The target is LYR motif-containing protein 2 from flowering plants (Mesangiospermae).

Target sequence: MVNALDLQSFILRARVLKLYRQALKIAHRAPPQARGELKQSIRQEMEKNSECKDKQKIRYLISEGLERIKQLDEMLDMQGH

Starting antibody Fv, numbered sequentially along its heavy (H:) and light (L:) chains: VH: QVQLVQSGAEVKKPGSSVKVSCKASGGNIKYSLLSWVRQAPGQGLEWMGWIVPLLGKTNYAQKFQGRVIITADESSNTAYMELNSLKSEDTAVYYCAKDPGLSPNIFSYRDEEDASIWGQGTMVTVSS VL: DIVLTQTPLSLPVSLGDQASISCRSSQSLLLTDGNNNLHWYLQKPGQSPKLLIYKGSFRASGVPDRFSGSGSGTDFTLKISRVEAEDLGVYFCSQRYKPSSYTFGAGTKLELK

The two are predicted to dock like this:
């Protein structure tokens, strides 16, 4: 039973790390002059939230992050039209 | 706090072009999504396009595709909107605006409530 | 191409009345984070639009609590619990569900009877 609560925390951390890896992958598609600044912003946000222990807030931040990644991906796909 | 100050009113003849400037202070336009929106007298708001200088991206509304050019000069912290082949129907107040619903920074959400900053507007009158 | 339909187009009131303005979207504005990409503006005569409510229900900085936004998906409502003289003007809803789609409702003129 104690391991079940620890397991939930471990799963949420893995999801956060997956989110940030996905964000860095999308940021790499940006023009060269923007890549460094986008990647720095992503790393700063990851560090800022690394101390968060509120599971409900973490789940909200994951869903918000996925929406932001989708928006950036769409903006990058629009070039040339 | 970011402020957007636009160039002054203009009177133009049909067939000519207009270029409206939008100078930002208190922030760097490089990191903004800046939209241009117009409002004809007594009518609603109409989006024309946006620029994201950081990404080097522009996007134009279908209605204005081919007639509008949106640019930014990061050294002067100023965005520009140029509308070509003017018609009397283009008589309107033209606004530059920072959009609350879209940000080029994936995780910079803390600026969203302040992201809705509008310039004072530029009246462009197209008449013979 | 997302169409926003506002009703009513004109809303005569007395000061102190409650006012309610509707905005209906031709498609859902619900984002993956549970927020709606729907915003409310007030434009007073001779002024640029000013943000009141963003993402469906959040009040912008400095906006009095007599303003509230509600709804989700396709149907949204702006309410003013007690209309004051400074609230008169034209109210617009707006959306940017995708980066390429930025549209506005036709506006609702809030005016004295």
């Amino acid at each position: 039973m104690v391991n079940a609560l620890d397991l939930q925390s471990f799963i949420l951390r893995a999801r956060v790390l997956k989110l940030y890896r996905q964000a860095l992958k999308i940021a790499h598609r940006a023009p060269p002059q923007a890549r460094g600044e986008l990647k720095q912003s992503i790393r700063q946000e990851m560090e800022k939230n690394s101390e968060c222990k509120d599971k409900q807030k973490i789940r909200y931040l994951i869903s918000e992050g996925l929406e932001r990644i989708k928006q950036l991906d769409e903006m990058l796909d629009m070039q040339g039209h | 706090q970011v402020q957007l100050v636009q160039s002054g009113a203009e009177v133009k003849k049909p067939g000519s072009s207009v270029k409206v400037s939008c100078k930002a202070s208190g922030g760097n336009i490089k990191y903004s999504l800046l939209s241009w929106v117009r409002q004809a007298p007594g009518q609603g708001l109409e989006w024309m396009g946006w620029i994201v200088p950081l990404l080097g991206k522009t996007n134009y509304a279908q209605k204005f595709q081919g007639r509008v050019i949106i640019t930014a000069d990061e050294s002067s912290n100023t965005a520009y909107m140029e509308l070509n082949s003017l018609k009397s129907e283009d008589t309107a107040v033209y606004y530059c605006a920072k959009d609350p619903g879209l940000s080029p920074n994936i995780f910079s959400y803390r600026d969203e409530e302040d992201a809705s900053i509008w310039g004072q507007g530029t009246m462009v009158t197209v008449s013979s | 191409d997302i169409v926003l339909t506002q009703t009513p187009l004109s809303l005569p009131v007395s000061l102190g009345d409650q006012a309610s303005i509707s905005c209906r979207s031709s498609q859902s504005l619900l984002l993956t984070d549970g927020n709606n990409n729907l915003h409310w503006y007030l434009q007073k005569p001779g002024q640029s639009p000013k943000l009141l409510i963003y993402k469906g229900s959040f009040r912008a900085s400095g906006v009095p609590d007599r303003f509230s936004g509600s709804g989700s998906g396709t149907d949204f409502t702006l309410k003013i619990s007690r209309v004051e003289a400074e609230d008169l003007g034209v109210y617009f809803c707006s959306q940017r569900y995708k980066p390429s789609s930025y549209t506005f409702g036709a506006g609702t003129k809030l005016e004295l009877k």

All structures and binding outcomes here are predicted rather than measured.

The first candidate combines H:Tyr31Phe and H:Leu55Phe. H:Tyr31 in CDR-H1 hydrogen-bonds to Glu37, and H:Leu55 in CDR-H2 rests against Leu76 (unprefixed residues are the target's). The model says the pair weakens the interface. Phenylalanine lacks tyrosine's hydroxyl and is bulkier than leucine, but the pose is too uncertain to blame either change.

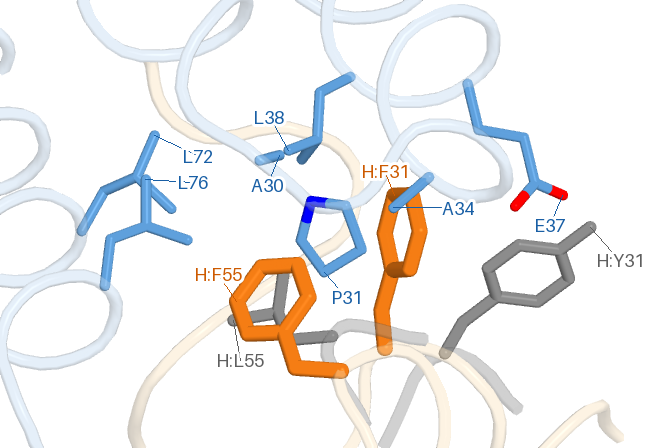
H:Leu55Phe and H:Tyr31Phe near Glu37 and Leu76, with old side chains gray, new ones orange and target residues blue. Each close-up shows one of several predicted models, with close polar atoms joined by dashes; the text follows the consensus of the predictions, so the two can differ.

The next candidate pairs H:Lys57Trp with H:Ser103Ile. The CDR-H2 lysine contacts Leu76 and hydrogen-bonds to its backbone, while the CDR-H3 serine grazes Arg68 and Met75. Predicted binding is looser. No reliable pose emerges, so crowding by the larger side chains is only a possibility.

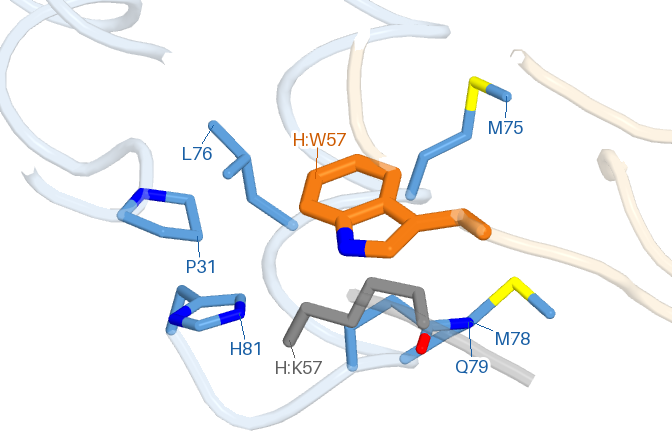
H:Lys57Trp near Met75, Leu76 and Met78.

H:Pro104Leu and L:Lys98Arg replace a CDR-H3 proline that brushes Leu38, Leu72 and Met75 and a CDR-L3 lysine that just reaches Glu74. With both in place, the binder is predicted to hold the target more tightly, and this candidate becomes the incumbent. The leucine remains peripheral, but the arginine forms salt bridges with Glu67 and Glu74, and the backbones of H:Gly101 and H:Ile106 gain hydrogen bonds to Gln71 and Glu45. Better charge pairing and a resettled loop may both contribute.

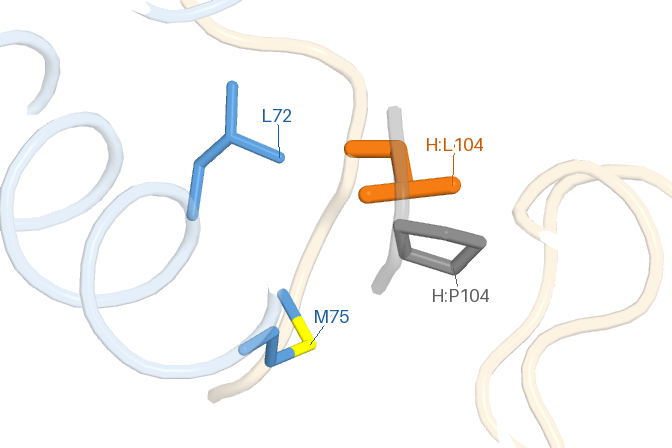
H:Pro104Leu beside Leu72 and Met75.

H:Tyr31Leu and L:Thr32Ala alter the hydrogen-bond partners of Glu37 and, in CDR-L1, Glu67. This candidate is expected to roughly match the incumbent, which stays. The leucine meets Ser41 instead, and the alanine keeps the backbone bond to Glu67. Both side-chain hydrogen bonds appear dispensable or compensated.

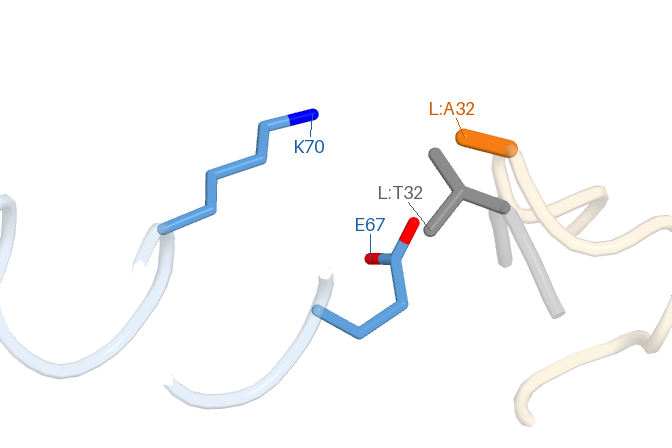
L:Thr32Ala beside Glu67 and Lys70.

H:Lys30Thr removes a CDR-H1 salt bridge to Glu37, and L:Pro99Gly replaces a CDR-L3 proline lying against Gln71, Glu74 and Met75. The model indicates a weaker interface. The threonine finds no lasting partner, the glycine only skims Met78, and the CDR-H3 backbone loses its bonds to Glu45. Lost charge pairing or a more flexible loop could be responsible.

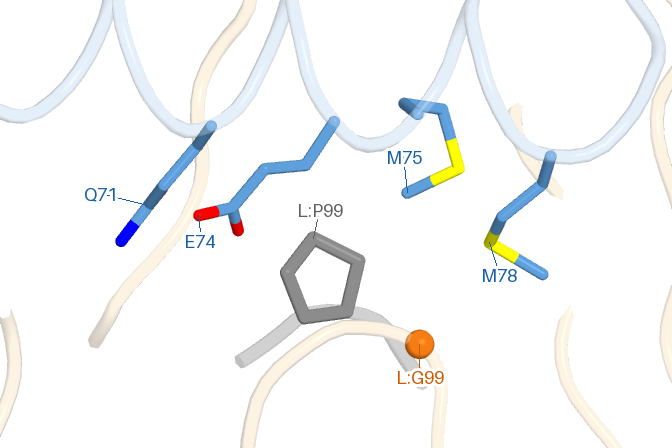
L:Pro99Gly near Gln71, Glu74, Met75 and Met78.

H:Leu55Val shortens the side chain touching Leu76, while L:Pro99Arg replaces the same proline beside Gln71, Glu74 and Met75. For this pair, predicted binding is far looser. The complex cannot be modelled with confidence, leaving the cause unresolved.

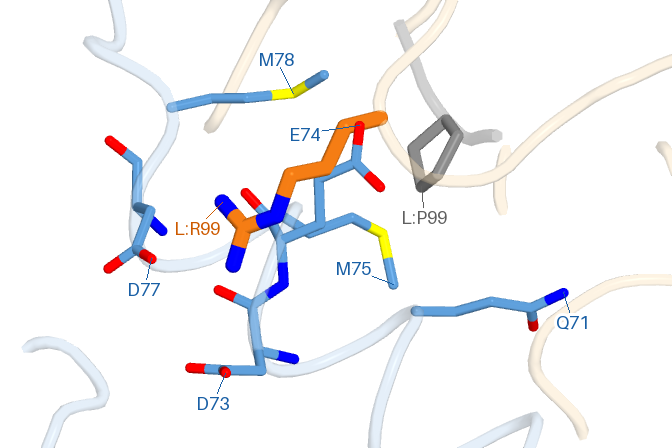
L:Pro99Arg near Glu74, Met75 and Met78, with the variant laid onto the earlier design's pose.

L:Pro99Arg returns with L:Ser100Thr, at a neighbor that lightly contacts Met78. Once these are introduced, the binder is predicted to bind more loosely. The arginine lies against Glu74 and Met78 without a salt bridge, the threonine disengages, and CDR-H3 backbone bonds to Gln71 and Glu45 disappear. Every candidate lacking L:Pro99 fares worse, suggesting that its rigid ring matters, although it is never changed alone.

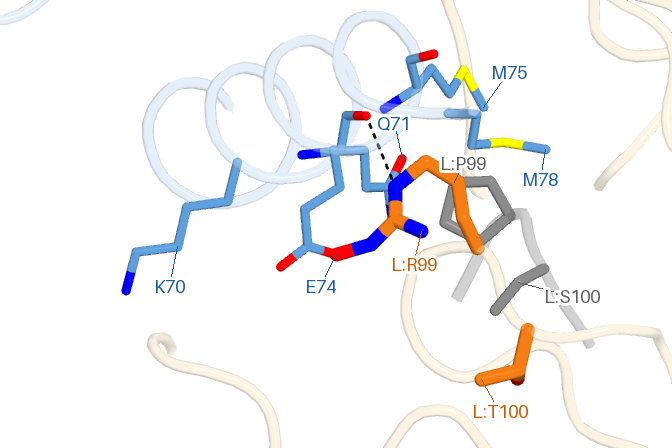
L:Pro99Arg and L:Ser100Thr near Glu74, Met75 and Met78.

H:Tyr31His changes the hydrogen-bond partner of Glu37, and L:Asp33Asn changes a CDR-L1 aspartate that touches Ser63 near Glu64. The incumbent is predicted to be outperformed, and both mutations carry forward. The histidine contacts and hydrogen-bonds to Glu37. The asparagine bonds to Ser63 and Glu64, and L:Asn35 also engages Glu64, though L:Thr32 releases Glu67. Replacing a repelled carboxylate with a hydrogen-bond donor plausibly helps, but the histidine may share the credit.

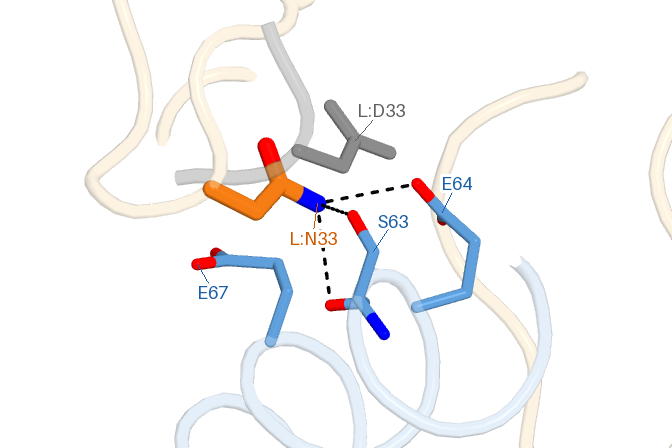
L:Asp33Asn beside Ser63, Glu64 and Glu67.

H:Ile106Ser is tested with L:Asn35Asp. The CDR-H3 isoleucine sits against Ile42, Arg68 and Ile69, with a backbone bond to Glu45, and the asparagine hydrogen-bonds to Glu64. The model says the interface weakens greatly. The serine only grazes Glu45 and Arg68, while the aspartate puts negative charge beside Glu64. Lost hydrophobic burial and added repulsion are both likely costs.

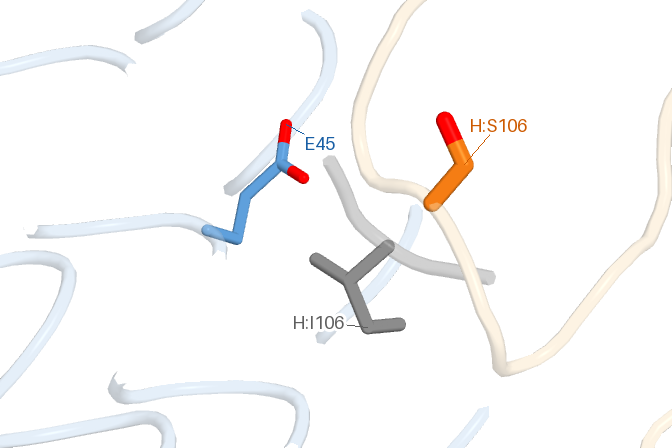
H:Ile106Ser near Glu45, with the old binder laid onto the new pose.

H:Leu104Asp affects a loose contact with Glu45, Leu72 and Met75. Its companion, L:Lys55Leu, replaces a CDR-L2 lysine that forms a salt bridge with Glu64 but lies near Arg68. Here predicted binding is much looser. Neither new residue keeps a stable contact, and H:Gly101 and H:Leu102 let go of Gln71. Aspartate probably suits its hydrophobic and acidic surroundings poorly, and leucine cannot pair with Glu64.

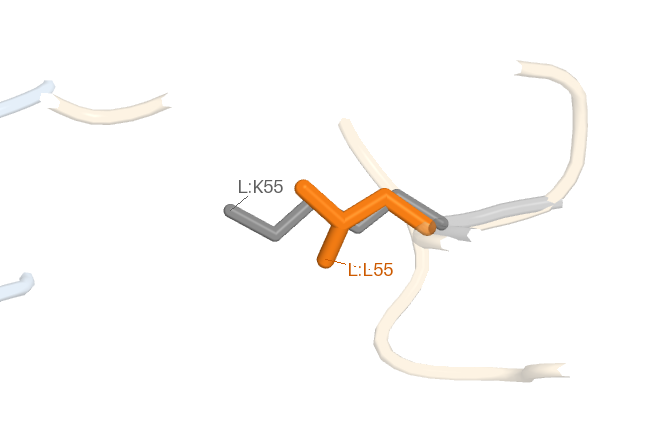
L:Lys55Leu, with the old binder laid onto the new pose and no target residue close enough to draw.

H:Phe107Ile and H:Asp114Tyr both fall in CDR-H3. The phenylalanine nestles among Leu19, Tyr20, Ala23, Ile42 and Met46, its backbone bonded to Glu45 and Asn49, whereas the aspartate has no consistent partner. With these mutations, the binder is expected to bind more loosely. The isoleucine reaches Leu61 but loses Ile42, Met46 and the backbone bonds, and the tyrosine skims Glu64 and Arg68. A β-branched residue may fit this pocket badly, though the tyrosine could also disturb the loop.

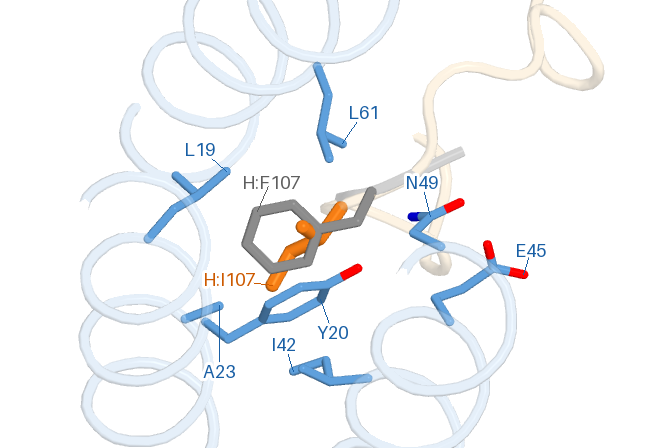
H:Phe107Ile among Leu19, Tyr20, Ala23, Ile42 and Leu61.

H:Tyr109Trp enlarges a CDR-H3 ring lying against target Lys57 and Tyr60, and L:Asn35Thr shortens a hydrogen-bond partner of Glu64. The incumbent is predicted to remain the better binder. Tryptophan keeps the same neighbors, while threonine hardly reaches Glu64. The lost bond is a plausible cause, consistent with the aspartate result at that position.

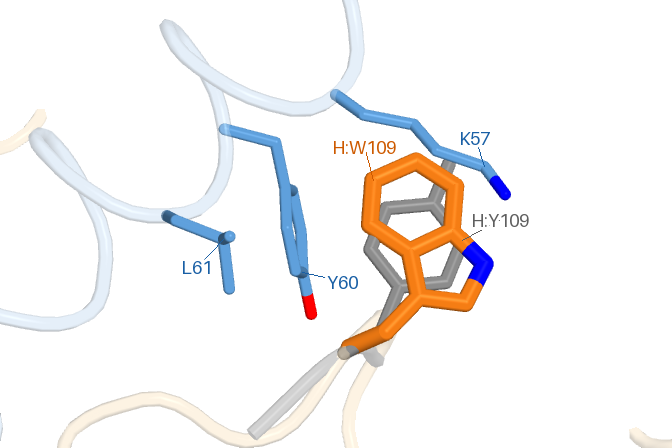
H:Tyr109Trp beside target Lys57, Tyr60 and Leu61.

H:Asn105Ser alone changes a CDR-H3 residue whose backbone bonds to Arg68. The model says the interface is about as strong as before, and the incumbent stays. The serine bonds to Glu45 instead, and H:Ser108 gains a bond to Arg68, apparently an even exchange.

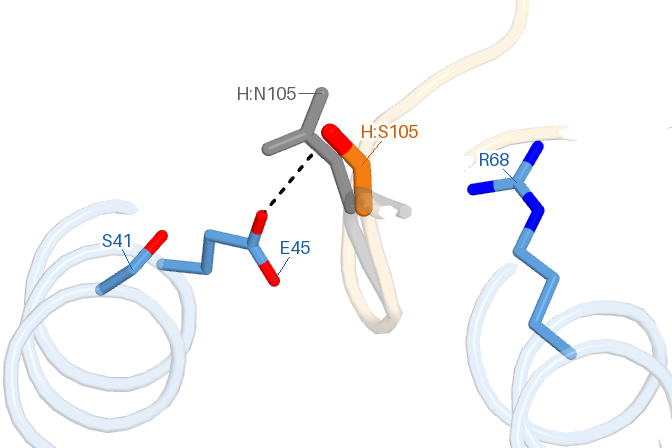
H:Asn105Ser near Ser41, Glu45 and Arg68.

H:Leu104Val trims the side chain brushing Glu45, Leu72 and Met75, while H:Ser108His enlarges a residue whose backbone bonds to Arg68. Predicted binding for this pair is looser. The valine remains peripheral and the histidine keeps that bond, but H:Ile106 and H:Phe107 lose their backbone bonds to Glu45 and H:Tyr109 shifts. Either mutation may displace the loop.

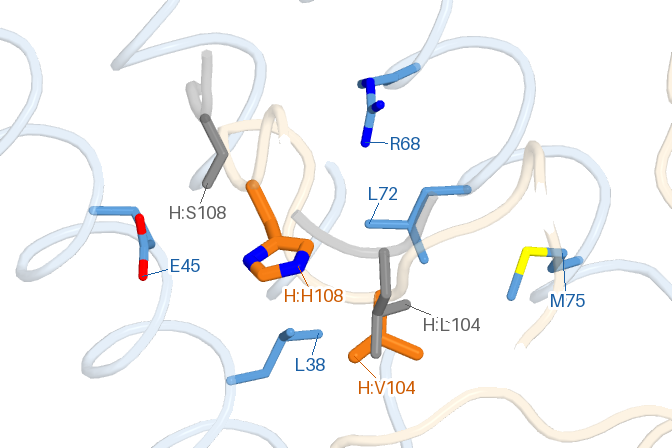
H:Ser108His and H:Leu104Val near Glu45, Arg68, Leu72 and Met75.

H:Leu55Ile and H:Arg110Lys are conservative changes at residues contacting Leu76 and Tyr60, respectively. Once they are made, the binder is predicted to hold the target more loosely. The isoleucine still meets Leu76, but the lysine only grazes Tyr60. Arginine's flat guanidinium group may suit that ring better, although altered branching at H:55 could also matter.

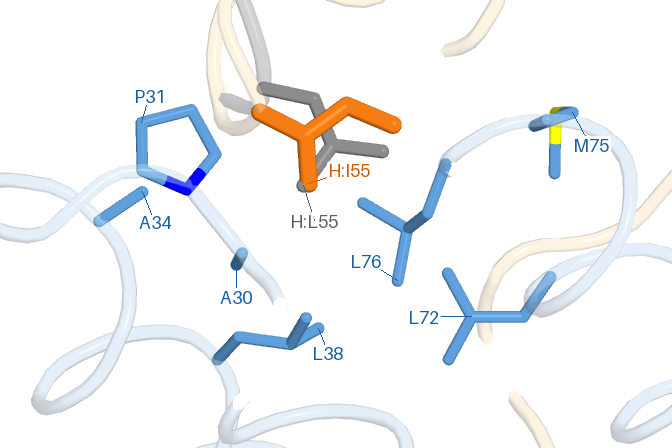
H:Leu55Ile near Leu38, Met75 and Leu76.

H:Phe107Leu alone revisits the pocket formed by Leu19, Tyr20, Ala23, Ile42 and Met46. This candidate is expected to match the incumbent and is not carried forward. Unlike isoleucine, leucine retains Ile42, Met46 and the backbone bond to Asn49, while H:Ile106 takes over Ala23. The pocket seems to need a well-fitting hydrophobic group, not necessarily an aromatic one.

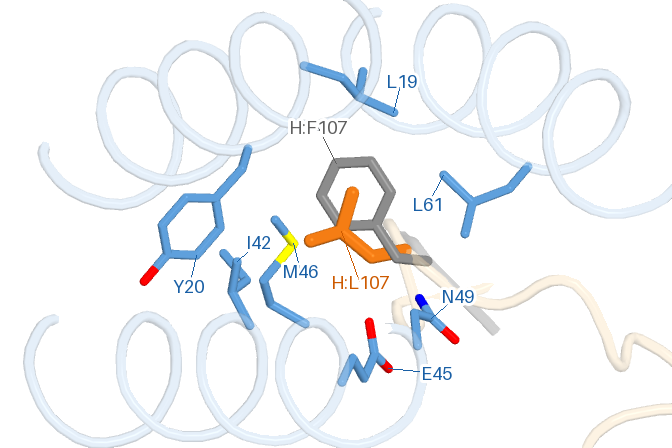
H:Phe107Leu among Leu19, Tyr20, Ile42 and Met46.

H:Leu102Phe enlarges a CDR-H3 side chain resting against Gln71 and Met75. The model says it strengthens the interface, making this candidate the incumbent. The ring keeps both partners, and H:Val52 and H:Leu55 now also meet Met75, although H:His31 releases Glu37. Fuller hydrophobic enclosure of the methionine likely explains the gain.

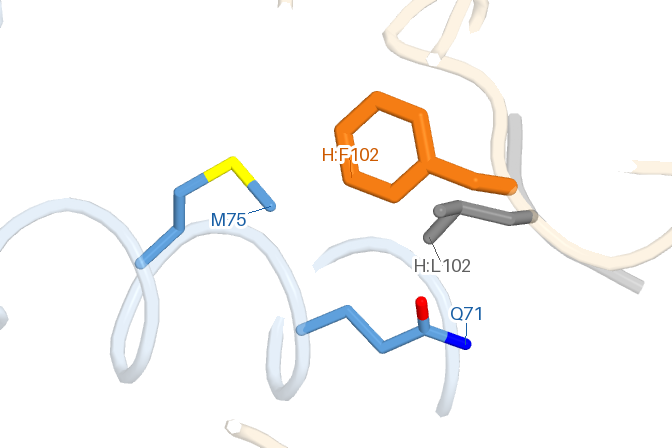
H:Leu102Phe beside Gln71 and Met75.

H:Glu113Asp in CDR-H3 and L:Ala60Ser in CDR-L2 alter residues with no persistent target contact. Predicted binding is essentially unchanged, and the incumbent stays. The aspartate just reaches Arg68 and the serine touches nothing consistently, so both probably lie too far out to matter.

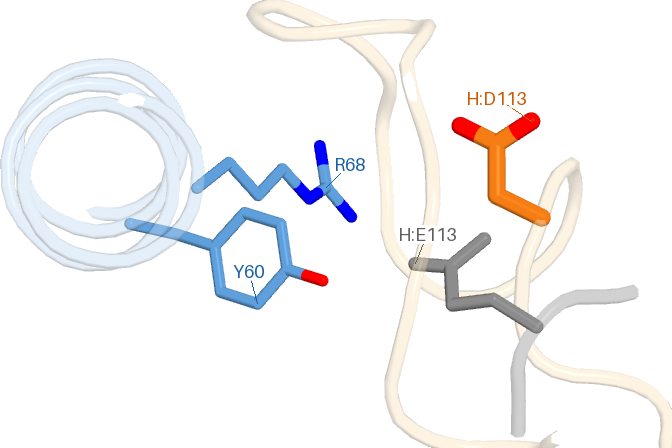
H:Glu113Asp near Tyr60 and Arg68.

The best design carries H:Tyr31His, H:Leu102Phe, H:Pro104Leu, L:Asp33Asn and L:Lys98Arg. It is predicted to bind far better than the starting design, with a confidently modelled interface.

Final sequence: VH: QVQLVQSGAEVKKPGSSVKVSCKASGGNIKHSLLSWVRQAPGQGLEWMGWIVPLLGKTNYAQKFQGRVIITADESSNTAYMELNSLKSEDTAVYYCAKDPGFSLNIFSYRDEEDASIWGQGTMVTVSS VL: DIVLTQTPLSLPVSLGDQASISCRSSQSLLLTNGNNNLHWYLQKPGQSPKLLIYKGSFRASGVPDRFSGSGSGTDFTLKISRVEAEDLGVYFCSQRYRPSSYTFGAGTKLELK

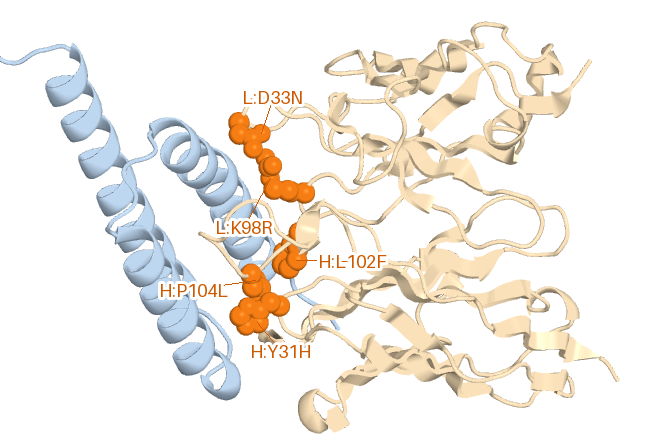
The final complex, with the target pale blue, the binder pale orange and side chains that differ from the start as orange spheres.

Against this target, the predictions favor a hydrophobic CDR-H3 anchor: isoleucine at H:106 against Ile42 and Ile69, phenylalanine or leucine at H:107 in the pocket lined by Leu19, Tyr20 and Met46, and a backbone able to bond to Glu45, Asn49, Arg68 and Gln71. Around Met75 they favor phenylalanine at H:102, the only gain traced to a single mutation, supported by H:Trp50, H:Val52 and H:Leu55. Retaining H:Leu104, H:Arg110 and L:Pro99 also appears prudent.

The target's acidic residues favor positive or neutral hydrogen-bond donors: arginine at L:98 for Glu67 and Glu74, asparagines at L:33 and L:35 and lysine at L:55 for Glu64, and lysine at H:30 for Glu37. The predictions disfavor carboxylates near Glu64 or at H:104, a small polar residue at H:106, and changes that pull the CDR-H3 backbone away from Glu45 and Gln71, though these cautions rest on paired mutations.